The starting design is a 63-residue minibinder that rests two helices and an N-terminal loop against its target, a DUF2695 domain-containing protein from Intrasporangiaceae.

Target: MSNVVHILTRRPLDERLGTSVRPGECLVCFLRRMVGAQACLGSFTWAEHYRLSRAPRAVALERRLRAEGATCDCEVPGRVWRLNGSLLVRDPASGALVEPDEPPRCSASRPTSTKPCDNWGLVRDLAL

Starting design: HFGSDIRFESADEFVEFLEDLFSEFRNGHVSRELFVRVFESLFDYARRNGLEDEFFRVVRRFA

Here is the predicted structure of the unmutated complex.
Amino acid sequence: MSNVVHILTRRPLDERLGTSVRPGECLVCFLRRMVGAQACLGSFTWAEHYRLSRAPRAVALERRLRAEGATCDCEVPGRVWRLNGSLLVRDPASGALVEPDEPPRCSASRPTSTKPCDNWGLVRDLAL
Amino acid sequence: HFGSDIRFESADEFVEFLEDLFSEFRNGHVSRELFVRVFESLFDYARRNGLEDEFFRVVRRFA
Repeated sequence: MSNVVHILTRRPLDERLGTSVRPGECLVCFLRRMVGAQACLGSFTWAEHYRLSRAPRAVALERRLRAEGATCDCEVPGRVWRLNGSLLVRDPASGALVEPDEPPRCSASRPTSTKPCDNWGLVRDLAL
Repeated sequence: HFGSDIRFESADEFVEFLEDLFSEFRNGHVSRELFVRVFESLFDYARRNGLEDEFFRVVRRFA
């Protein structure tokens, strides 16, 4: 279909386990997907797996996530980053802005980056 | 929960997957915590499917 070869770190083990980081998938979208599919293991197991797969040099990732107030993978979406307001929907019962039932598609991140895609804003910056 | 859906069509496929797990861990592509979870799931599979001898043969090679 295309002359462009996308460079992927393909690991058959990850594919069989359902733990592959998708092409272009950002850290936060990956964490939400893995917690939804595989549950949170009470640690940063999925964040570390992302790092080993996509950004091995980002060795301080876990420390940085803890510094932002997260203690495990499931807390990262919500405590460190949250969906930008433009992606939220109005709950007709409460009138509050809430996350949509179906999560937004990941808008991609740079290779070797642990920064989220454009769907997410840092909670520290958005609370203002 | 994790890994309970893994199935293999033959003892050879099971052995190759278990060998791949050890190799990926040695190469730094799988964290210790993830390794332990997958290892436990594969041991449970081996017990359910009569593959204990194959399982321990691989483990002894990598121990």

On the binder's first helix, F17 lies against target L13, R16 and L17, while E13 and E24 pair with target arginines. The second helix sets L34 against target W46 and H49, and R37 against target L41. From the loop, F2 reaches target T19, Q38 and W46. All structures and binding effects described here are computed predictions, not measurements.

Trial 1 makes the edit S31L in the loop between these helices, where the serine grazes target E48 and L52. Predicted binding is much weaker. The variant cannot be placed reliably, so we can only infer that leucine is too bulky for this edge or disturbs the turn.

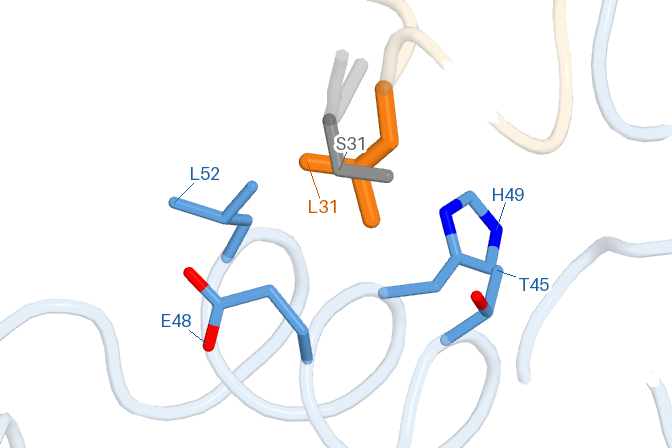
S31L near target T45, E48, H49 and L52, with the old side chain gray, the new one orange and target residues blue. These views use one predicted model apiece and draw its polar contacts as dashes; the discussion ignores those that don't recur across predictions.

Trial 2, F17Q, replaces the ring lying against target L13, R16 and L17. The edit is predicted to diminish binding sharply, and no dependable pose emerges. Two leucines and an arginine's aliphatic stem make a greasy surface, which a polar amide probably covers poorly.

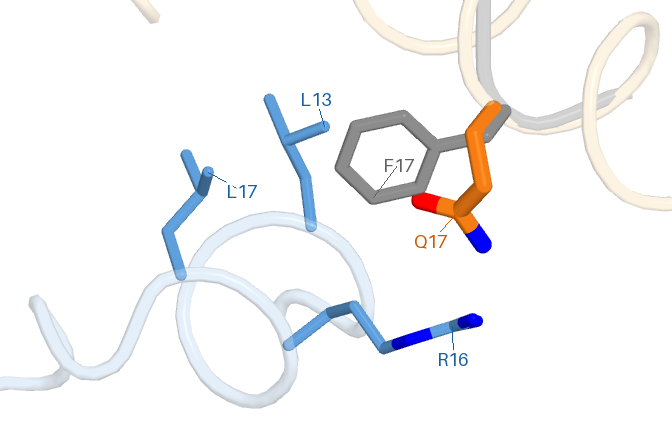
F17Q laid onto the earlier pose, with target L13, R16 and L17.

In trial 3, E13A/E24K, the old E13 forms a salt bridge with target R16, while E24 pairs with target R11 and touches L13. Predicted binding is far weaker, with no trustworthy pose. Removing one acid and reversing the other plausibly spoils the match to this arginine-rich stretch, though their effects cannot be separated.

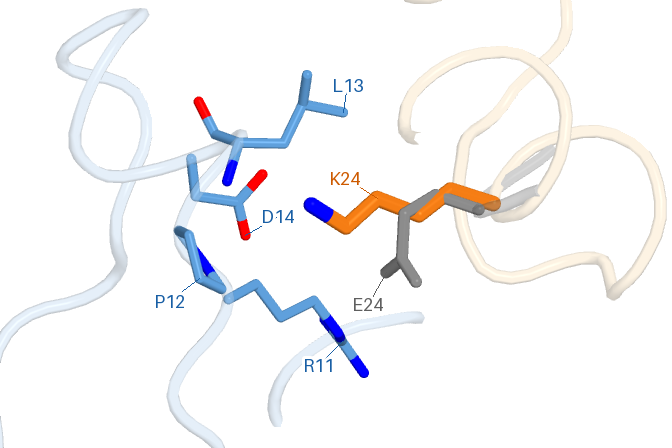
E24K laid onto the earlier pose, with target R11, P12, L13 and D14.

Trial 4 tries F8L in the N-terminal loop, where the phenylalanine leans on target R16. Predicted binding is again much weaker, and the binder's placement is uncertain. Hydrophobicity alone seems insufficient here; a flat ring may lie better along the arginine or brace the loop.

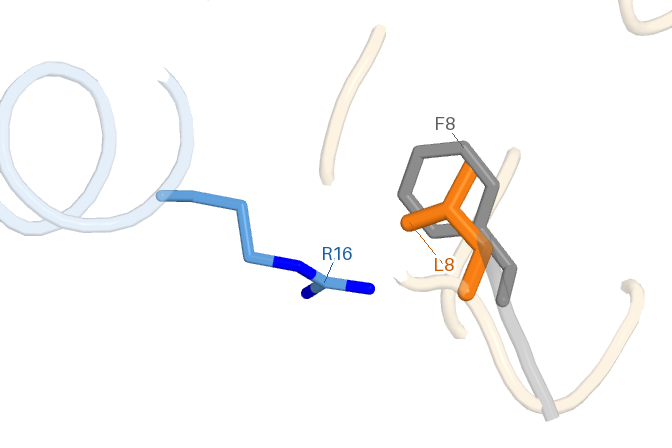
F8L laid onto the earlier pose, beside target R16.

Trial 5, F8A, cuts that same ring on target R16 back to a methyl group. This is predicted to diminish binding greatly. A8 makes no lasting contact, binder F2 leaves target T19, and binder E13 loses its bridge to R16. Binder E16 and D20 gain bridges to target R10 without making up the loss. Such scattered changes suggest that F8 helps position the binder.

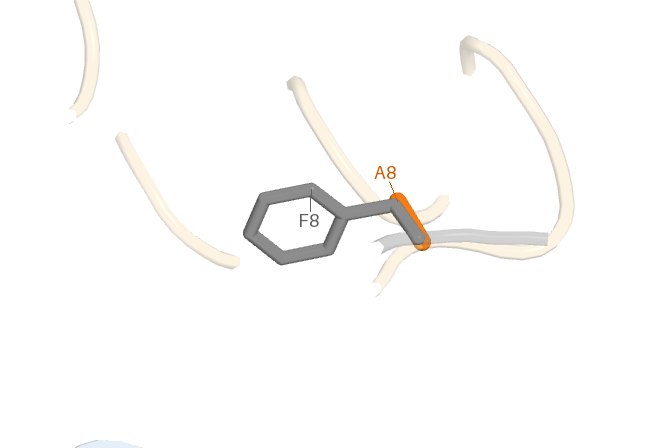
F8A, with the old binder laid onto the new pose.

Trial 6 is R7Q/F17P. Binder R7 makes a backbone hydrogen bond to target R16, and F17 covers the patch around target L13. Predicted binding is far weaker, and no reliable pose is found. Proline probably disrupts the first helix as well as removing the ring, although R7Q may contribute.

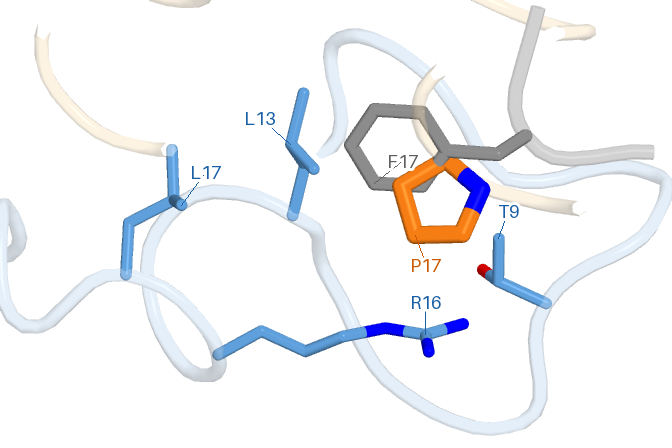
F17P with target T9, L13, R16 and L17.

Trial 7, E33R, reverses a charge on the second helix, where the glutamate hydrogen-bonds to target S43 and T45. Predicted binding is stronger, and the edit is carried forward. R33 keeps the bond to S43, lies against T45 and forms salt bridges with target E48 and E62, which probably outweigh the nearby positive charge of target R66. Binder F2 also gains contact with target L41, and S31 with target E48.

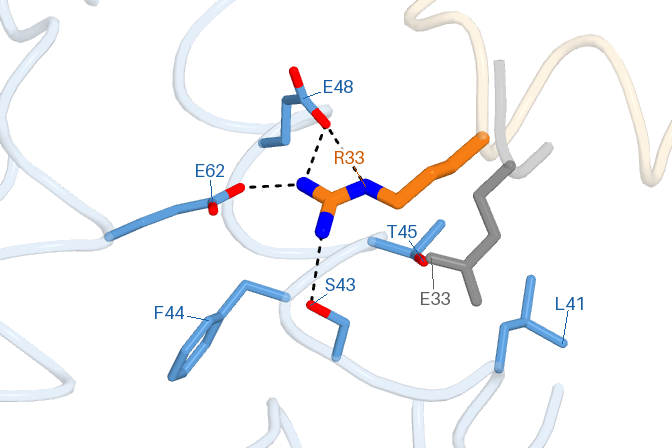
E33R among target L41, S43, F44, T45, E48 and E62.

Trial 8 adds I6V/E16D to that design. Binder I6 rests on target L17, while E16, on the first helix, has no consistent partner. The pair is predicted to diminish binding substantially. V6 only brushes target R16, D16 touches target R10, and binder R7 and F8 both lose hold of R16. The shorter valine may unseat the loop, but neither edit is tested alone.

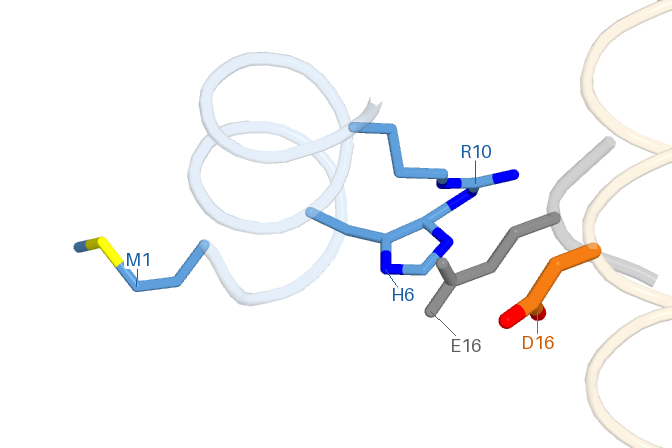
E16D with target M1, H6 and R10.

Trial 9 combines G3L/F17L. The loop glycine just grazes target Q38, and F17 sits on target L13, R16 and L17. Together the edits are predicted to boost binding, and both join E33R in the best design so far. Binder L17 keeps the ring's partners, and L3 now reaches target L17. The loop gives up F2's contact with target T19 and those of R7 and F8 with target R16. Fuller coverage of the hydrophobic patch may explain the gain, though neither edit can take sole credit.

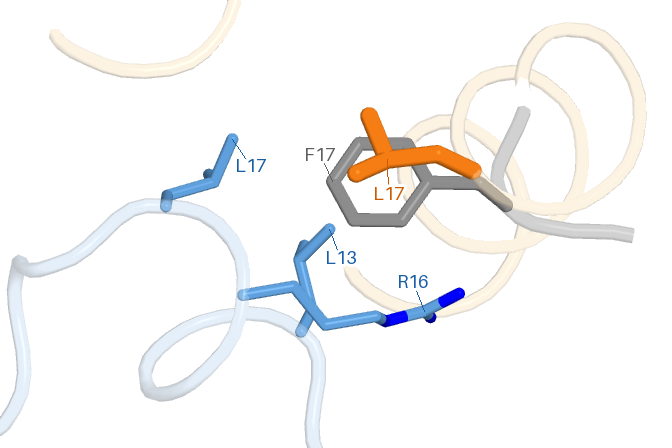
F17L against target L13, R16 and L17.

Trial 10 makes E16V/L17Q. In the best design so far, binder E16 lies against target R10 and forms a salt bridge with it, while binder L17 covers the hydrophobic patch. Predicted binding is much weaker, without a credible pose. The glutamine echoes trial 2, and losing the acid may add to the cost.

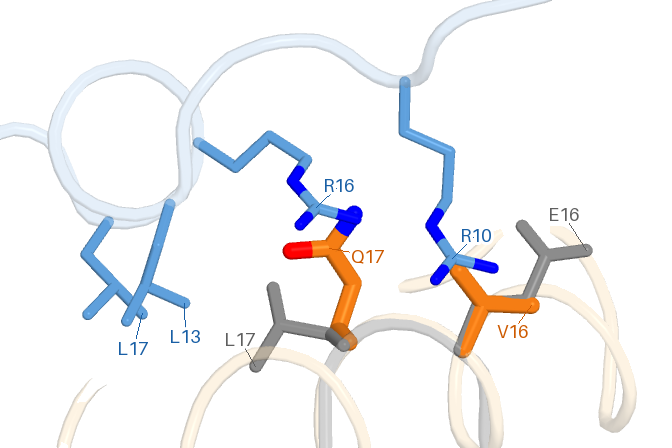
E16V/L17Q laid onto the earlier pose, with target R10, L13, R16 and L17.

Trial 11, E16R/L34A, alters the same partner of target R10 along with the leucine nestled against target T45, W46 and H49. This is predicted to diminish binding severely, leaving the pose unresolved. Arginine would face a like charge and alanine would leave the aromatic surface uncovered; either or both could be responsible.

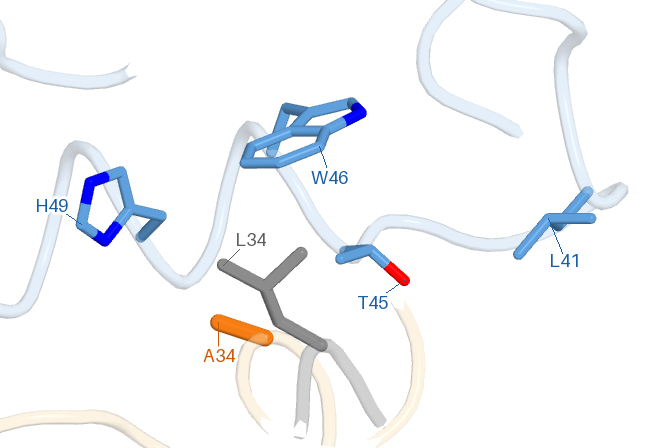
L34A with target L41, T45, W46 and H49.

In trial 12, H29K/R37I, the loop histidine has no stable contact at this stage, while R37 lies on target L41 and hydrogen-bonds to its backbone. Predicted binding is about the same, and the edits are not kept. K29 skims target H49 and L52, and I37 still touches L41. Binder F2 regains target T19 as R33 loses T45. Nonpolar contact may therefore matter more than the hydrogen bond at position 37.

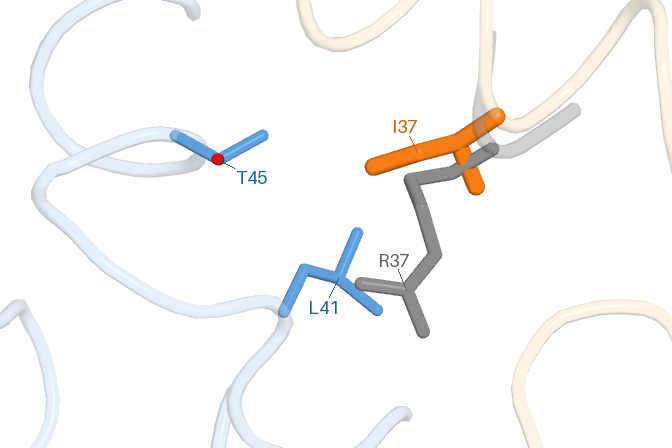
R37I beside target L41 and T45.

Trial 13, L17I/S31P, changes the leucine on the hydrophobic patch and the serine against target E48. Predicted binding is weaker. I17 keeps target L13 and R16 but misses L17. P31 touches target E48, H49 and L52, and binder D20 gains target L13, yet R33 loses its bond to S43 and its bridges to E48 and E62. Proline may shift the start of the second helix, and the β-branched isoleucine may fit less well; the added contacts apparently do not compensate.

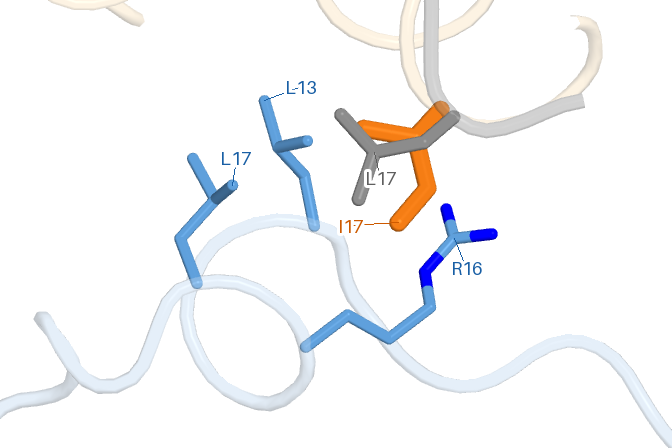
L17I against target L13, R16 and L17.

Trial 14, D5H/H29K, edits two loop residues that lack regular target partners. Predicted binding is essentially unchanged, so neither edit is retained. H5 stays free and K29 only brushes target L52. A backbone hydrogen bond appears between binder F2 and target Q38, with no evident benefit.

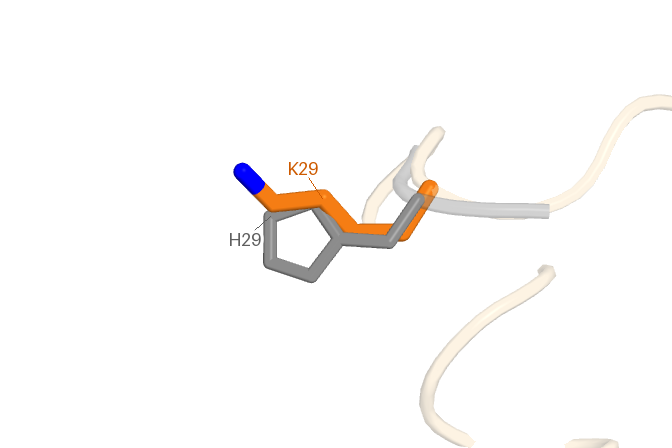
The H29K edit of trial 14 in close-up.

Trial 15 applies H29K alone to the unengaged histidine. Predicted binding holds level, and the best design so far stands. The lysine again skims target L52, probably too lightly to matter.

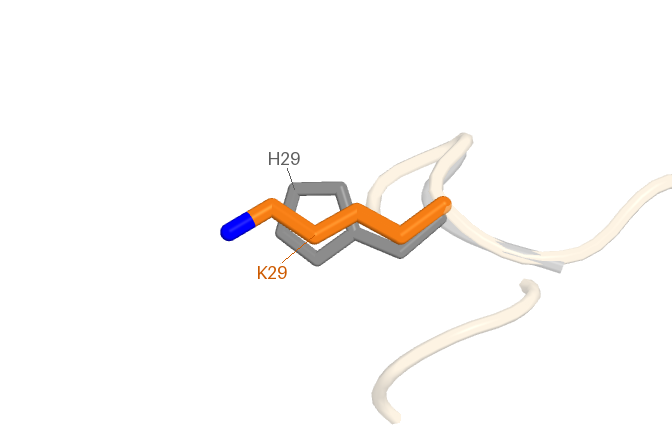
The H29K edit of trial 15 in close-up.

Trial 16, S23R, replaces a first-helix serine that has no persistent contact. There is little change in predicted binding, and the edit is dropped. The arginine finds no partner either, suggesting that added charge needs a suitable neighbour to help.

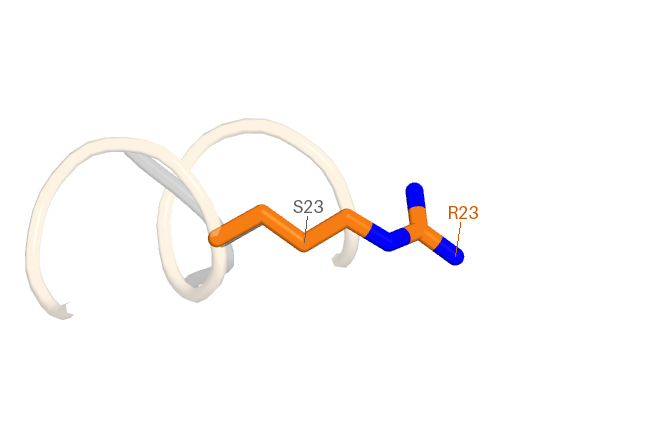
S23R in close-up.

Trial 17 makes V36M on the second helix, where the valine does not steadily engage the target. Predicted binding stays much the same, and the valine is kept. Methionine also makes no lasting contact, presumably because this position lies off the binding face.

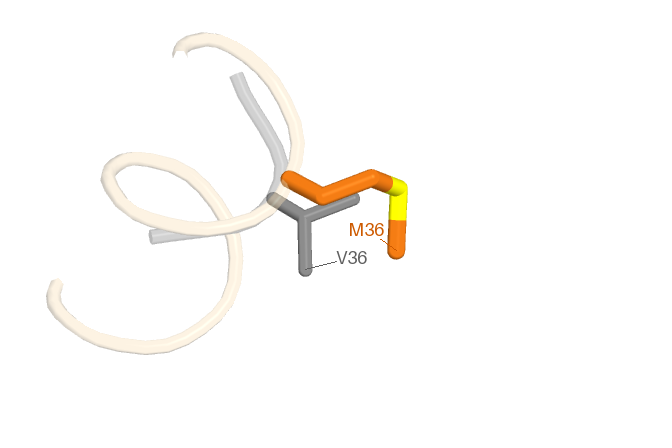
V36M in close-up.

The best design overall carries G3L/F17L/E33R. Its predicted binding is much stronger than that of the start, and its interface is modelled with confidence.

Final design: HFLSDIRFESADEFVELLEDLFSEFRNGHVSRRLFVRVFESLFDYARRNGLEDEFFRVVRRFA

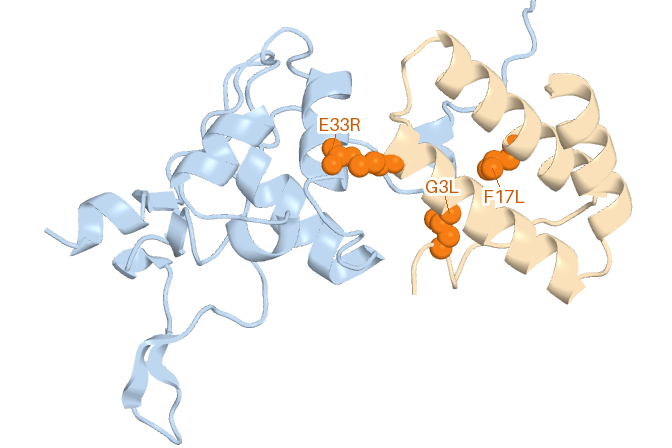
The final complex, with the target pale blue, the binder pale orange and the G3L/F17L/E33R side chains as orange spheres.

The predictions favor hydrophobic cover over target L13, R16 and L17, centred on binder position 17 and extended by L3 and V38. Leucine or phenylalanine serves at 17, whereas glutamine does not, and designs containing proline or isoleucine there fare worse alongside other edits. A second nonpolar region, around target L41, W46 and H49, takes binder F2, L34 and a side chain at 37 with a substantial aliphatic part.

They also favor locally matched charges: binder E16 and D20 toward the basic stretch around target R10 and R16, and arginine at 33 toward target E48 and E62. They argue against replacing F8 with leucine or alanine and against leucine at 31, even though both native contacts look modest. Paired edits suggest, less directly, avoiding proline at 31, shortening I6 or L34, and removing or reversing the first helix's interface acids. The edits tried at positions 5, 23, 29 and 36 leave predicted binding about where it was.